# Shaping a nanobody against Cas2

The target is Cas2 from Micrococcaceae, a CRISPR-associated endoribonuclease. The site is mostly helical surface, with a little strand and loop.

Target sequence: MKPRKKGSGVAEPMWLLVMFDLPVKTKGQRKLANGYRHSLLDMGFDRLQLSVYCKYYMNGNSAGKDLSQLQFQVPPGGAVRIMKATDSQWAATIRYLGPTQETPEEPPGAVDFF

Starting nanobody: QVQLVESGGGLVQAGGSLRLSCAASGSTSSLEIMGWYRQAPGKQREVVATSSKDGSTNYADSVKGRFTISRDNDKNTVDLQMNNLKPEDTADYYCRAVNEVVTNLNDGYWGQGTQVTVSS

Computed backbone of the complex, before any changes:
Amino acid sequence: MKPRKKGSGVAEPMWLLVMFDLPVKTKGQRKLANGYRHSLLDMGFDRLQLSVYCKYYMNGNSAGKDLSQLQFQVPPGGAVRIMKATDSQWAATIRYLGPTQETPEEPPGAVDFF
Amino acid sequence: QVQLVESGGGLVQAGGSLRLSCAASGSTSSLEIMGWYRQAPGKQREVVATSSKDGSTNYADSVKGRFTISRDNDKNTVDLQMNNLKPEDTADYYCRAVNEVVTNLNDGYWGQGTQVTVSS
């Protein structure tokens, strides 16, 4: 007989994906938007691309503080969307990268050949 | 369901100090972030400082080194010690608190504000 311990203070690992659109037309708006980005970095988020940040949580229960902080600081007129993803959902992310504009895949090094 | 009451505002000379206090009452057990916003006339509201339940703090660049936030989780209070005040610190100061995130929508709570005026 094995008791279930779901919800006992430990949640499954998860990712947060934070996406935002912040006003940046005025100097004051740009200052607030920059502050929000710095707060994400200070909280340990990594930038995936413009206005898209992510952070891994080994224990998903620990994400609540960061979510509350991100809600607290949203600049006036800003819009923030946050998705939660499991490890399997994250691993299934499809990414496309365009080709480089420089030399064909490997610039010559001292030992490299075409 | 949560009421926030600020106190401690007033008139102070540049270079002086002032301590703001905010007391939360009601259903306070789930409050995660407590902190301060300010709004000068004709300007947007801006965050000044935050304190999380675990004691983590954050400050706006314009107040770092001059302002100190402190929180008492047992009394559900958050204080803002403001030192070396400058005329540009003149604003209405608002206490704000948000719950631990449990739903997609979490508006949080605001106090009515307390006025701080820093004269040169």

Nothing here is measured: both the structures and the outcomes are computed predictions. Residues are numbered sequentially along each chain, not by an antibody scheme.

The starting nanobody uses its CDR loops and framework to meet the helix carrying target K65, S68, Q69, Q71 and F72. Every mutation is in the nanobody, and each mutant is built on and compared with the best design so far, the incumbent.

## 1. E32D, S52F

What happens when E32D in CDR1 is paired with S52F in CDR2?

Result: The pair is predicted to diminish binding. The binder's E32 lies against target K65 and S68, and its S52 against K65, but the mutant has no reliable pose. A shorter acid may fall short, or a phenyl ring may crowd the lysine.

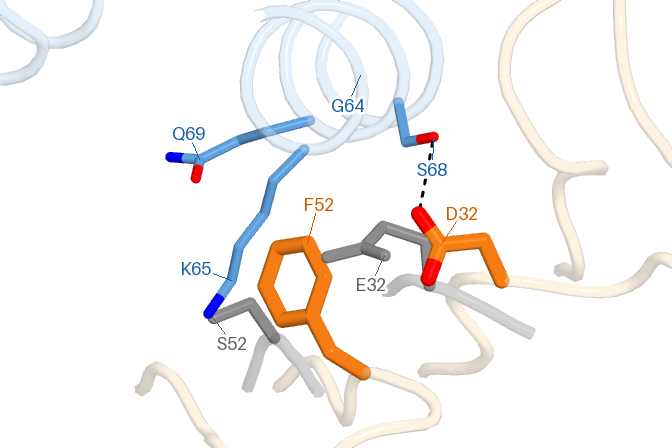
E32D and S52F near target G64, K65, S68 and Q69, with old side chains gray, new ones orange and target residues blue. Dashes in these pictures mark polar contacts in a single prediction; the description keeps to bonds found in a majority of the models.

## 2. I33V, E100N, V102I, T103D

How does I33V in CDR1 fare alongside E100N, V102I and T103D in CDR3?

Result: The set is predicted to boost binding and becomes the incumbent. V33 keeps isoleucine's contacts with target S68, Q69 and F72. N100 rests on target G64, whereas glutamate only grazed S68. I102 reaches target A63, G64 and L67, where valine had no lasting contact. Position 103 stays free, and binder V101 stops packing against target S68. The added nonpolar contact plausibly helps, though no mutation is isolated.

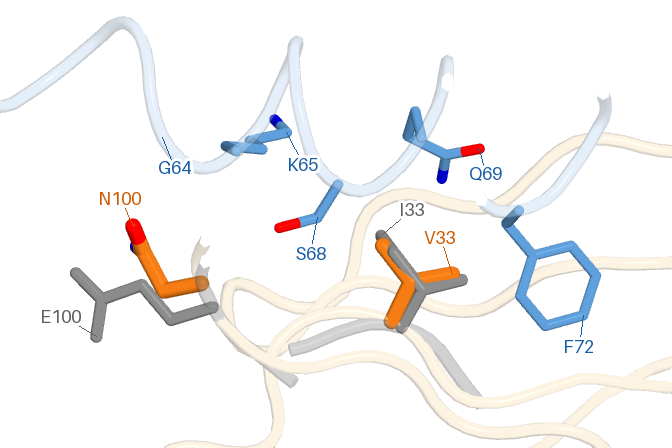
I33V and E100N with target G64, K65, S68, Q69 and F72.

## 3. S52K, R96Y

What follows from S52K in CDR2 with R96Y in CDR3?

Result: A large drop in binding is predicted. In the incumbent, S52 touches target K65 and hydrogen-bonds to Q69, while R96 lies against target F72. The mutant cannot be placed with confidence. Lysine may repel K65, and tyrosine may be a poor substitute for arginine.

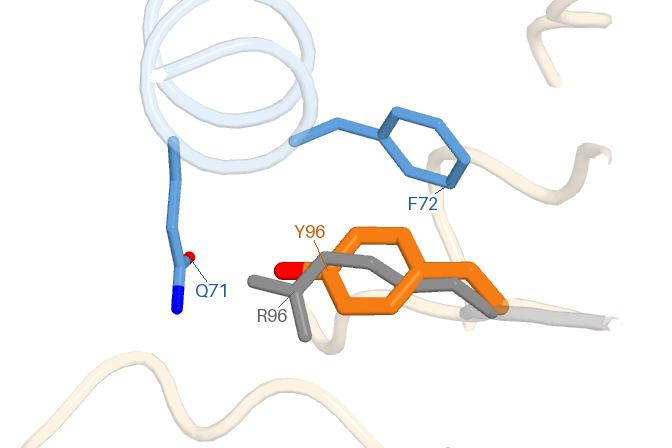
R96Y, overlaid on the incumbent's pose, with target Q71 and F72.

## 4. R96Q

What does R96Q do alone?

Result: It is predicted to be very harmful, leaving no dependable pose. Arginine's long chain and flat, charged tip suit an aromatic partner such as target F72. Glutamine is shorter and neutral, so reach or charge probably matters here.

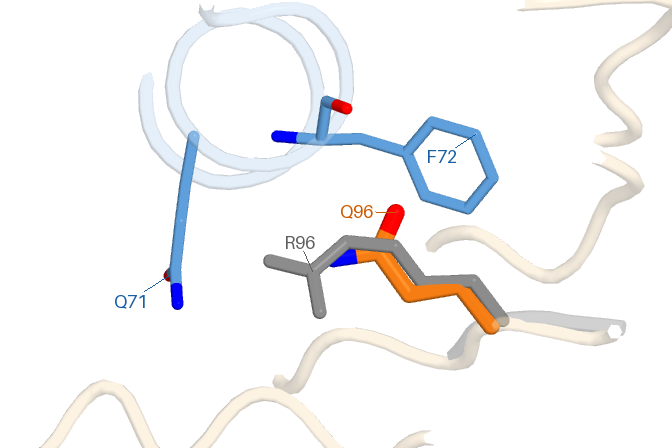
R96Q beside target Q71 and F72.

## 5. E32Y, G35A, R96T, G108P

How do E32Y and G35A in CDR1 combine with R96T and G108P in CDR3?

Result: Predicted binding diminishes sharply, and the pose becomes uncertain. The mutant replaces E32, against target K65 and S68, and R96, against target F72. It also stiffens the backbone at G35 and G108, which brush target F72 and Q71 respectively. Losing arginine could be enough, so the others cannot be judged.

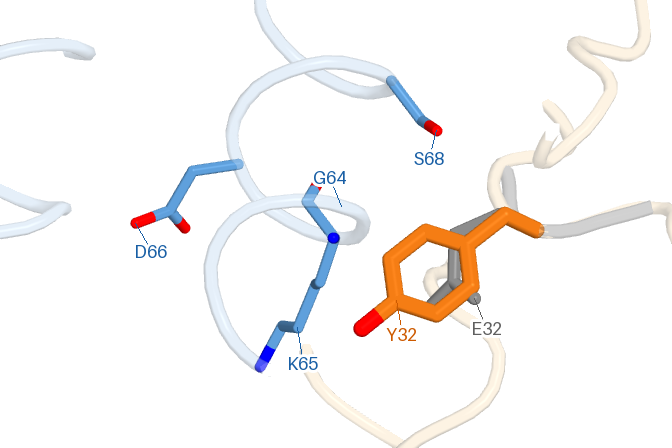
E32Y, overlaid on the incumbent's pose, with target G64, K65, D66 and S68.

## 6. V33A, R96K, V98I, N104A

What about V33A in CDR1 with R96K, V98I and N104A in CDR3?

Result: These modest substitutions are together predicted to be very harmful, and no convincing pose emerges. The binder's V33, R96 and V98 all meet target F72, while its N104 has no regular partner. Resizing the valines may spoil the fit, and lysine keeps arginine's charge without its flat tip.

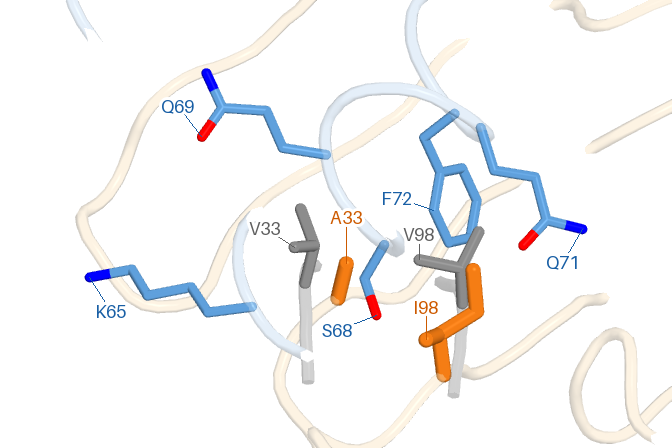
V98I and V33A with target K65, S68, Q69, Q71 and F72.

## 7. A97W

What is the effect of A97W in CDR3?

Result: This mutation alone is predicted to diminish binding greatly. Alanine scarcely meets target F72, and tryptophan yields no trustworthy pose. Lost contact explains little; the large ring may instead disturb the nanobody's own packing between R96 and V98.

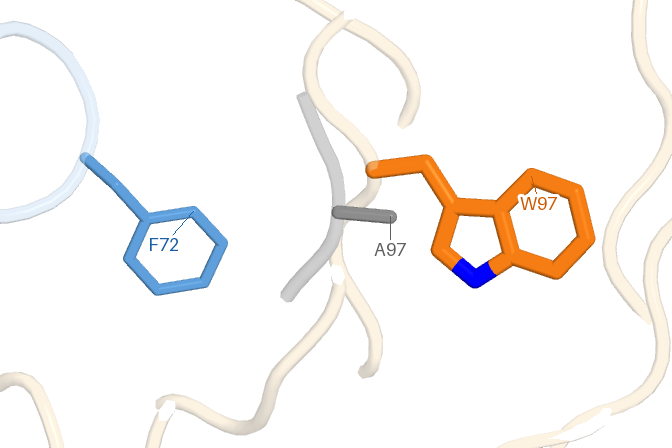
A97W near target F72.

## 8. G35Q, D107Q

How does the design respond to G35Q in CDR1 and D107Q in CDR3?

Result: The prediction is a steep loss of binding, with no settled pose. Binder G35 only skims target F72, and binder D107 only skims target Q71. Glutamine at 35 might fill space the target's ring needs, but such light contacts leave the cause open.

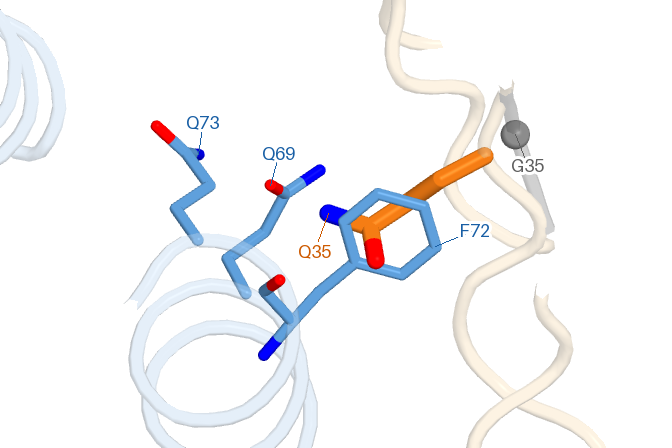
G35Q, overlaid on the incumbent's pose, with target Q69, F72 and Q73.

## 9. S52F, N100E, V101G

What comes of S52F in CDR2 with N100E and V101G in CDR3?

Result: The combination is predicted to be highly harmful, and its placement is unreliable. Phenylalanine cannot make S52's hydrogen bond to target Q69, and glycine has no side chain to replace V101's against target L67. N100, which rests on target G64, reverts to glutamate. Any of these could contribute.

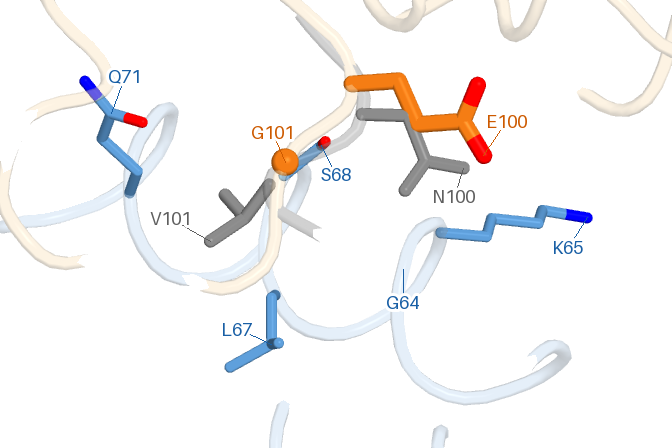
V101G and N100E with target G64, K65, L67, S68 and Q71.

## 10. D54G, D103S

What if D54G in CDR2 accompanies D103S in CDR3?

Result: Binding is predicted to diminish markedly, with no credible pose. Binder D54 forms a salt bridge with target K65, whereas D103 has no steady partner. Losing the charge pair is the likelier cause, although it is not tested alone.

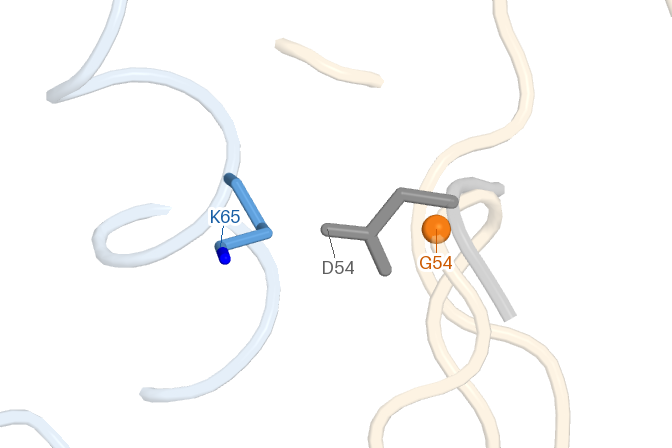
D54G beside target K65.

## 11. E32K, D54Y, D103Q

How do E32K in CDR1, D54Y in CDR2 and D103Q in CDR3 act together?

Result: They are predicted to do severe harm, leaving the pose unresolved. The binder's E32 and D54 both touch target K65, while its D103 is free. Removing both neighboring acids and adding a positive charge probably makes this patch inhospitable to the target's lysine.

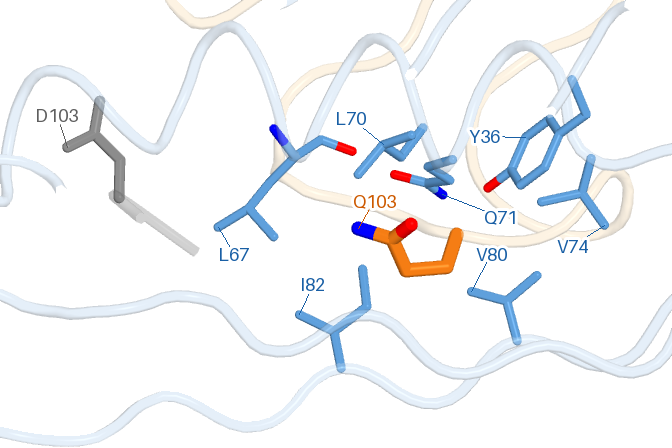
D103Q, overlaid on the incumbent's pose, with target Y36, L67, L70, Q71, V74, V80 and I82.

## 12. D54Y, V98Y

What do D54Y in CDR2 and V98Y in CDR3 bring?

Result: Much weaker binding is predicted, without a dependable pose. Tyrosine cannot reproduce D54's salt bridge to target K65. It may also be too large for the place V98 occupies against target S68, Q71 and F72.

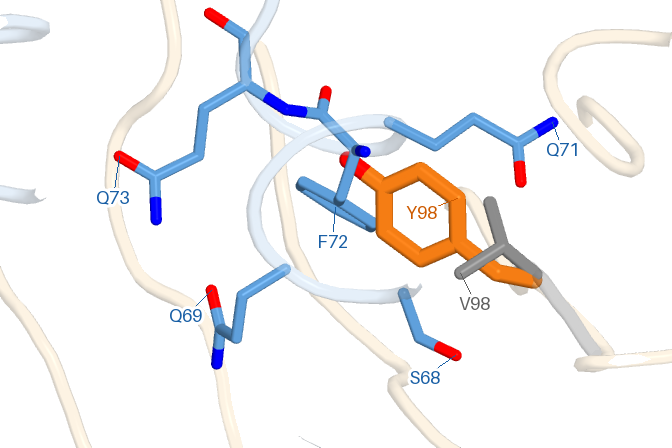
V98Y, overlaid on the incumbent's pose, with target S68, Q69, Q71, F72 and Q73.

## 13. S52R, V98S, N100S, N104I

How does S52R in CDR2 perform with V98S, N100S and N104I in CDR3?

Result: This mutant is predicted to diminish binding heavily and cannot be firmly placed. Arginine would put positive charge beside target K65, and serine would offer less nonpolar surface than V98 to target F72. Shortening N100 at target G64 and replacing the unengaged N104 have unknown shares in the loss.

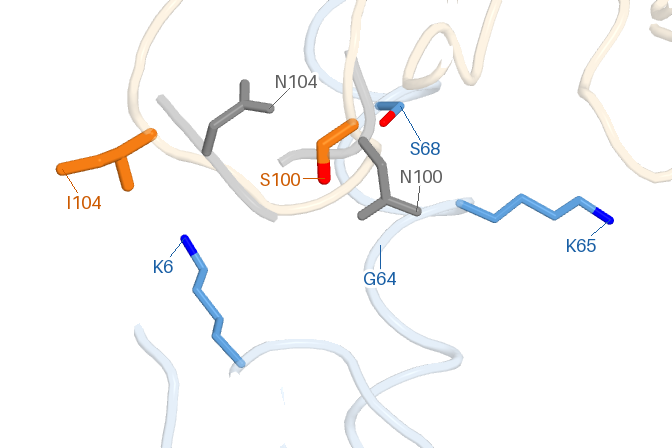
N104I and N100S, overlaid on the incumbent's pose, with target K6, G64, K65 and S68.

## 14. S56G, R96F

What results from S56G in CDR2 plus R96F in CDR3?

Result: The pair is predicted to be strongly harmful, and the pose is in doubt. Glycine removes the hydroxyl with which S56 can hydrogen-bond to target K65. Phenylalanine could in principle stack on target F72, but the loss echoes every other mutant lacking R96.

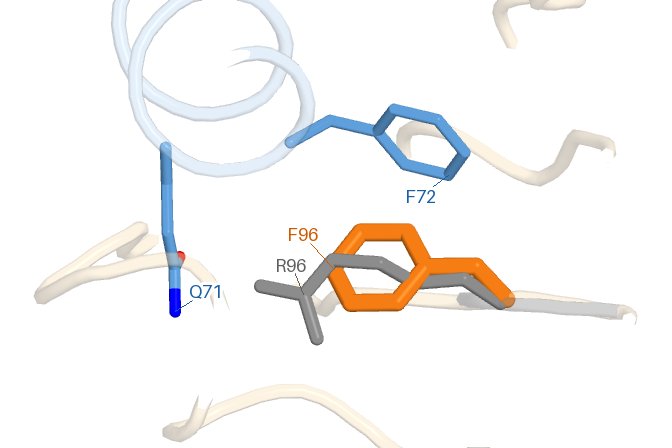
R96F, overlaid on the incumbent's pose, with target Q71 and F72.

## 15. V101N, N106G

What happens with V101N and N106G, both in CDR3?

Result: They are predicted to be helpful and are carried forward. Valine's packing on target L67 gives way to N101's hydrogen bond to target Q71 and a backbone hydrogen bond to S68. G106 keeps asparagine's backbone bond to Q71, and binder V47 gains contact with target Q73. The new polar contacts may explain the gain, though the mutations are not separated.

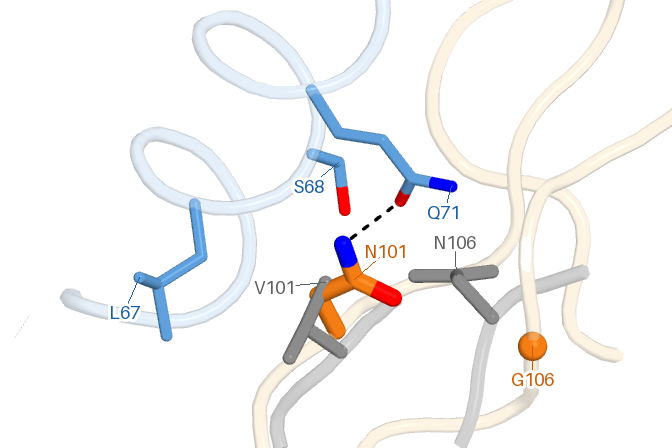
V101N and N106G with target L67, S68 and Q71.

## 16. N58T

How does N58T in CDR2 fare?

Result: A boost in binding is predicted, making this the incumbent. Asparagine grazes target Q69, threonine grazes Q73 instead, and binder V47 loses its contact with Q73. These contacts do not explain the improvement.

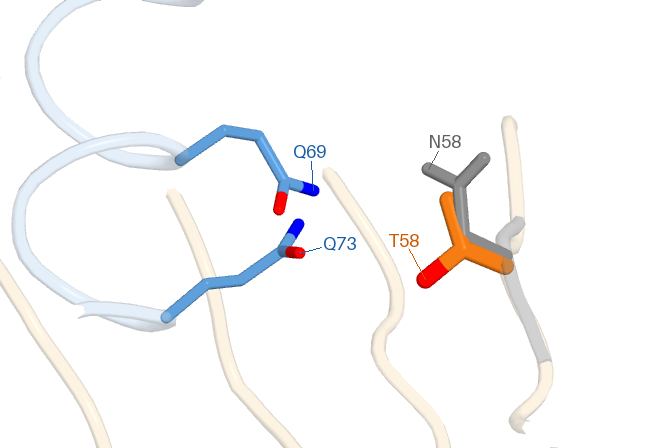
N58T near target Q69 and Q73.

## 17. S30G, N99E, L105T

What does S30G in CDR1 do with N99E and L105T in CDR3?

Result: The trio is predicted to boost binding, and all three are kept. Binder positions 30 and 105 have no lasting target contact before or after, and E99 retains the backbone hydrogen bond to target S68. With these contacts unchanged, an effect on loop shape is only a guess.

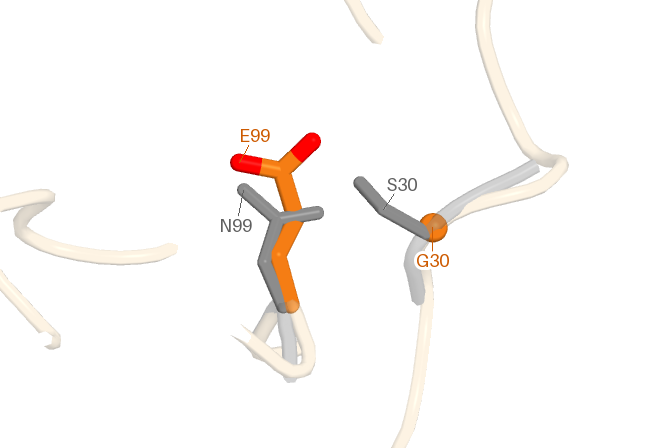
N99E and S30G, with no target residue close enough to draw.

## 18. E99N

What if E99N restores the original residue?

Result: The reversal is predicted to be harmless but no real help, so the incumbent keeps E99. Either residue bonds to target S68 through its backbone. The preceding gain therefore probably comes from S30G, L105T or both.

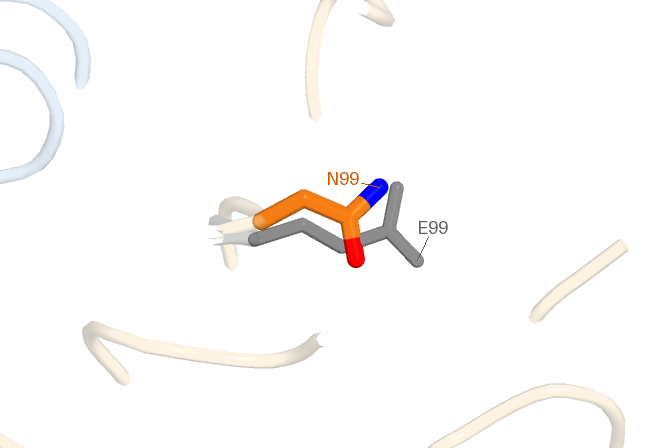
E99N, with no target residue near enough to be shown.

## The final design

Mutant 17 is the best overall, with a confidently modelled interface and far better predicted binding than the start. It carries S30G, I33V, N58T, N99E, E100N, V101N, V102I, T103D, L105T and N106G.

Final nanobody: QVQLVESGGGLVQAGGSLRLSCAASGSTSGLEVMGWYRQAPGKQREVVATSSKDGSTTYADSVKGRFTISRDNDKNTVDLQMNNLKPEDTADYYCRAVENNIDNTGDGYWGQGTQVTVSS

In this model, binder R96 also hydrogen-bonds to the backbone of target Q71 and F72. Binder I102 packs against target M14, A63 and G64 and makes a backbone hydrogen bond to K84. The earlier bonds from binder positions 101 and 106 are no longer among the main contacts.

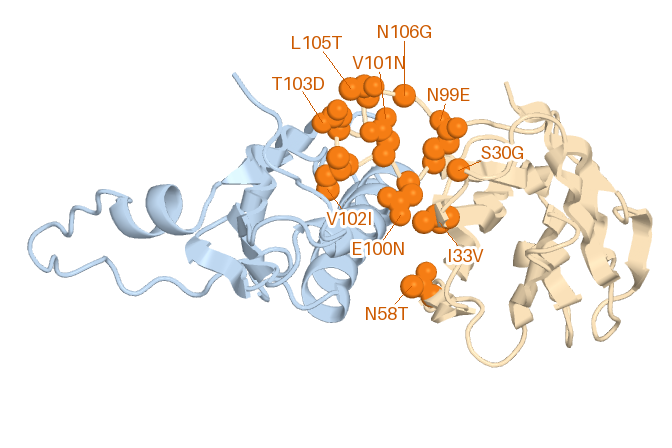
The whole final complex, with the target pale blue, the binder pale orange and side chains that differ from the start as orange spheres.

## What this target wants

The predictions favor surrounding target F72 with the binder's V33, Y37, V47, R96 and V98. Arginine at 96 has the most direct support, while compact nonpolar side chains appear to suit 33 and 98.

Around target K65 and Q69, they favor acids at binder positions 32 and 54 and small hydroxyl side chains at 50, 52 and 56. The tip of CDR3 does well with asparagine at 100 and 101 and isoleucine at 102. This evidence comes from modelled contacts and combined mutations. Threonine is favored over asparagine at 58, while 99 accepts asparagine or glutamate.

The predictions argue against replacing R96 or putting tryptophan at 97. More tentatively, they discourage removing D54, enlarging G35 or V98, and placing bulky or positive side chains beside target K65.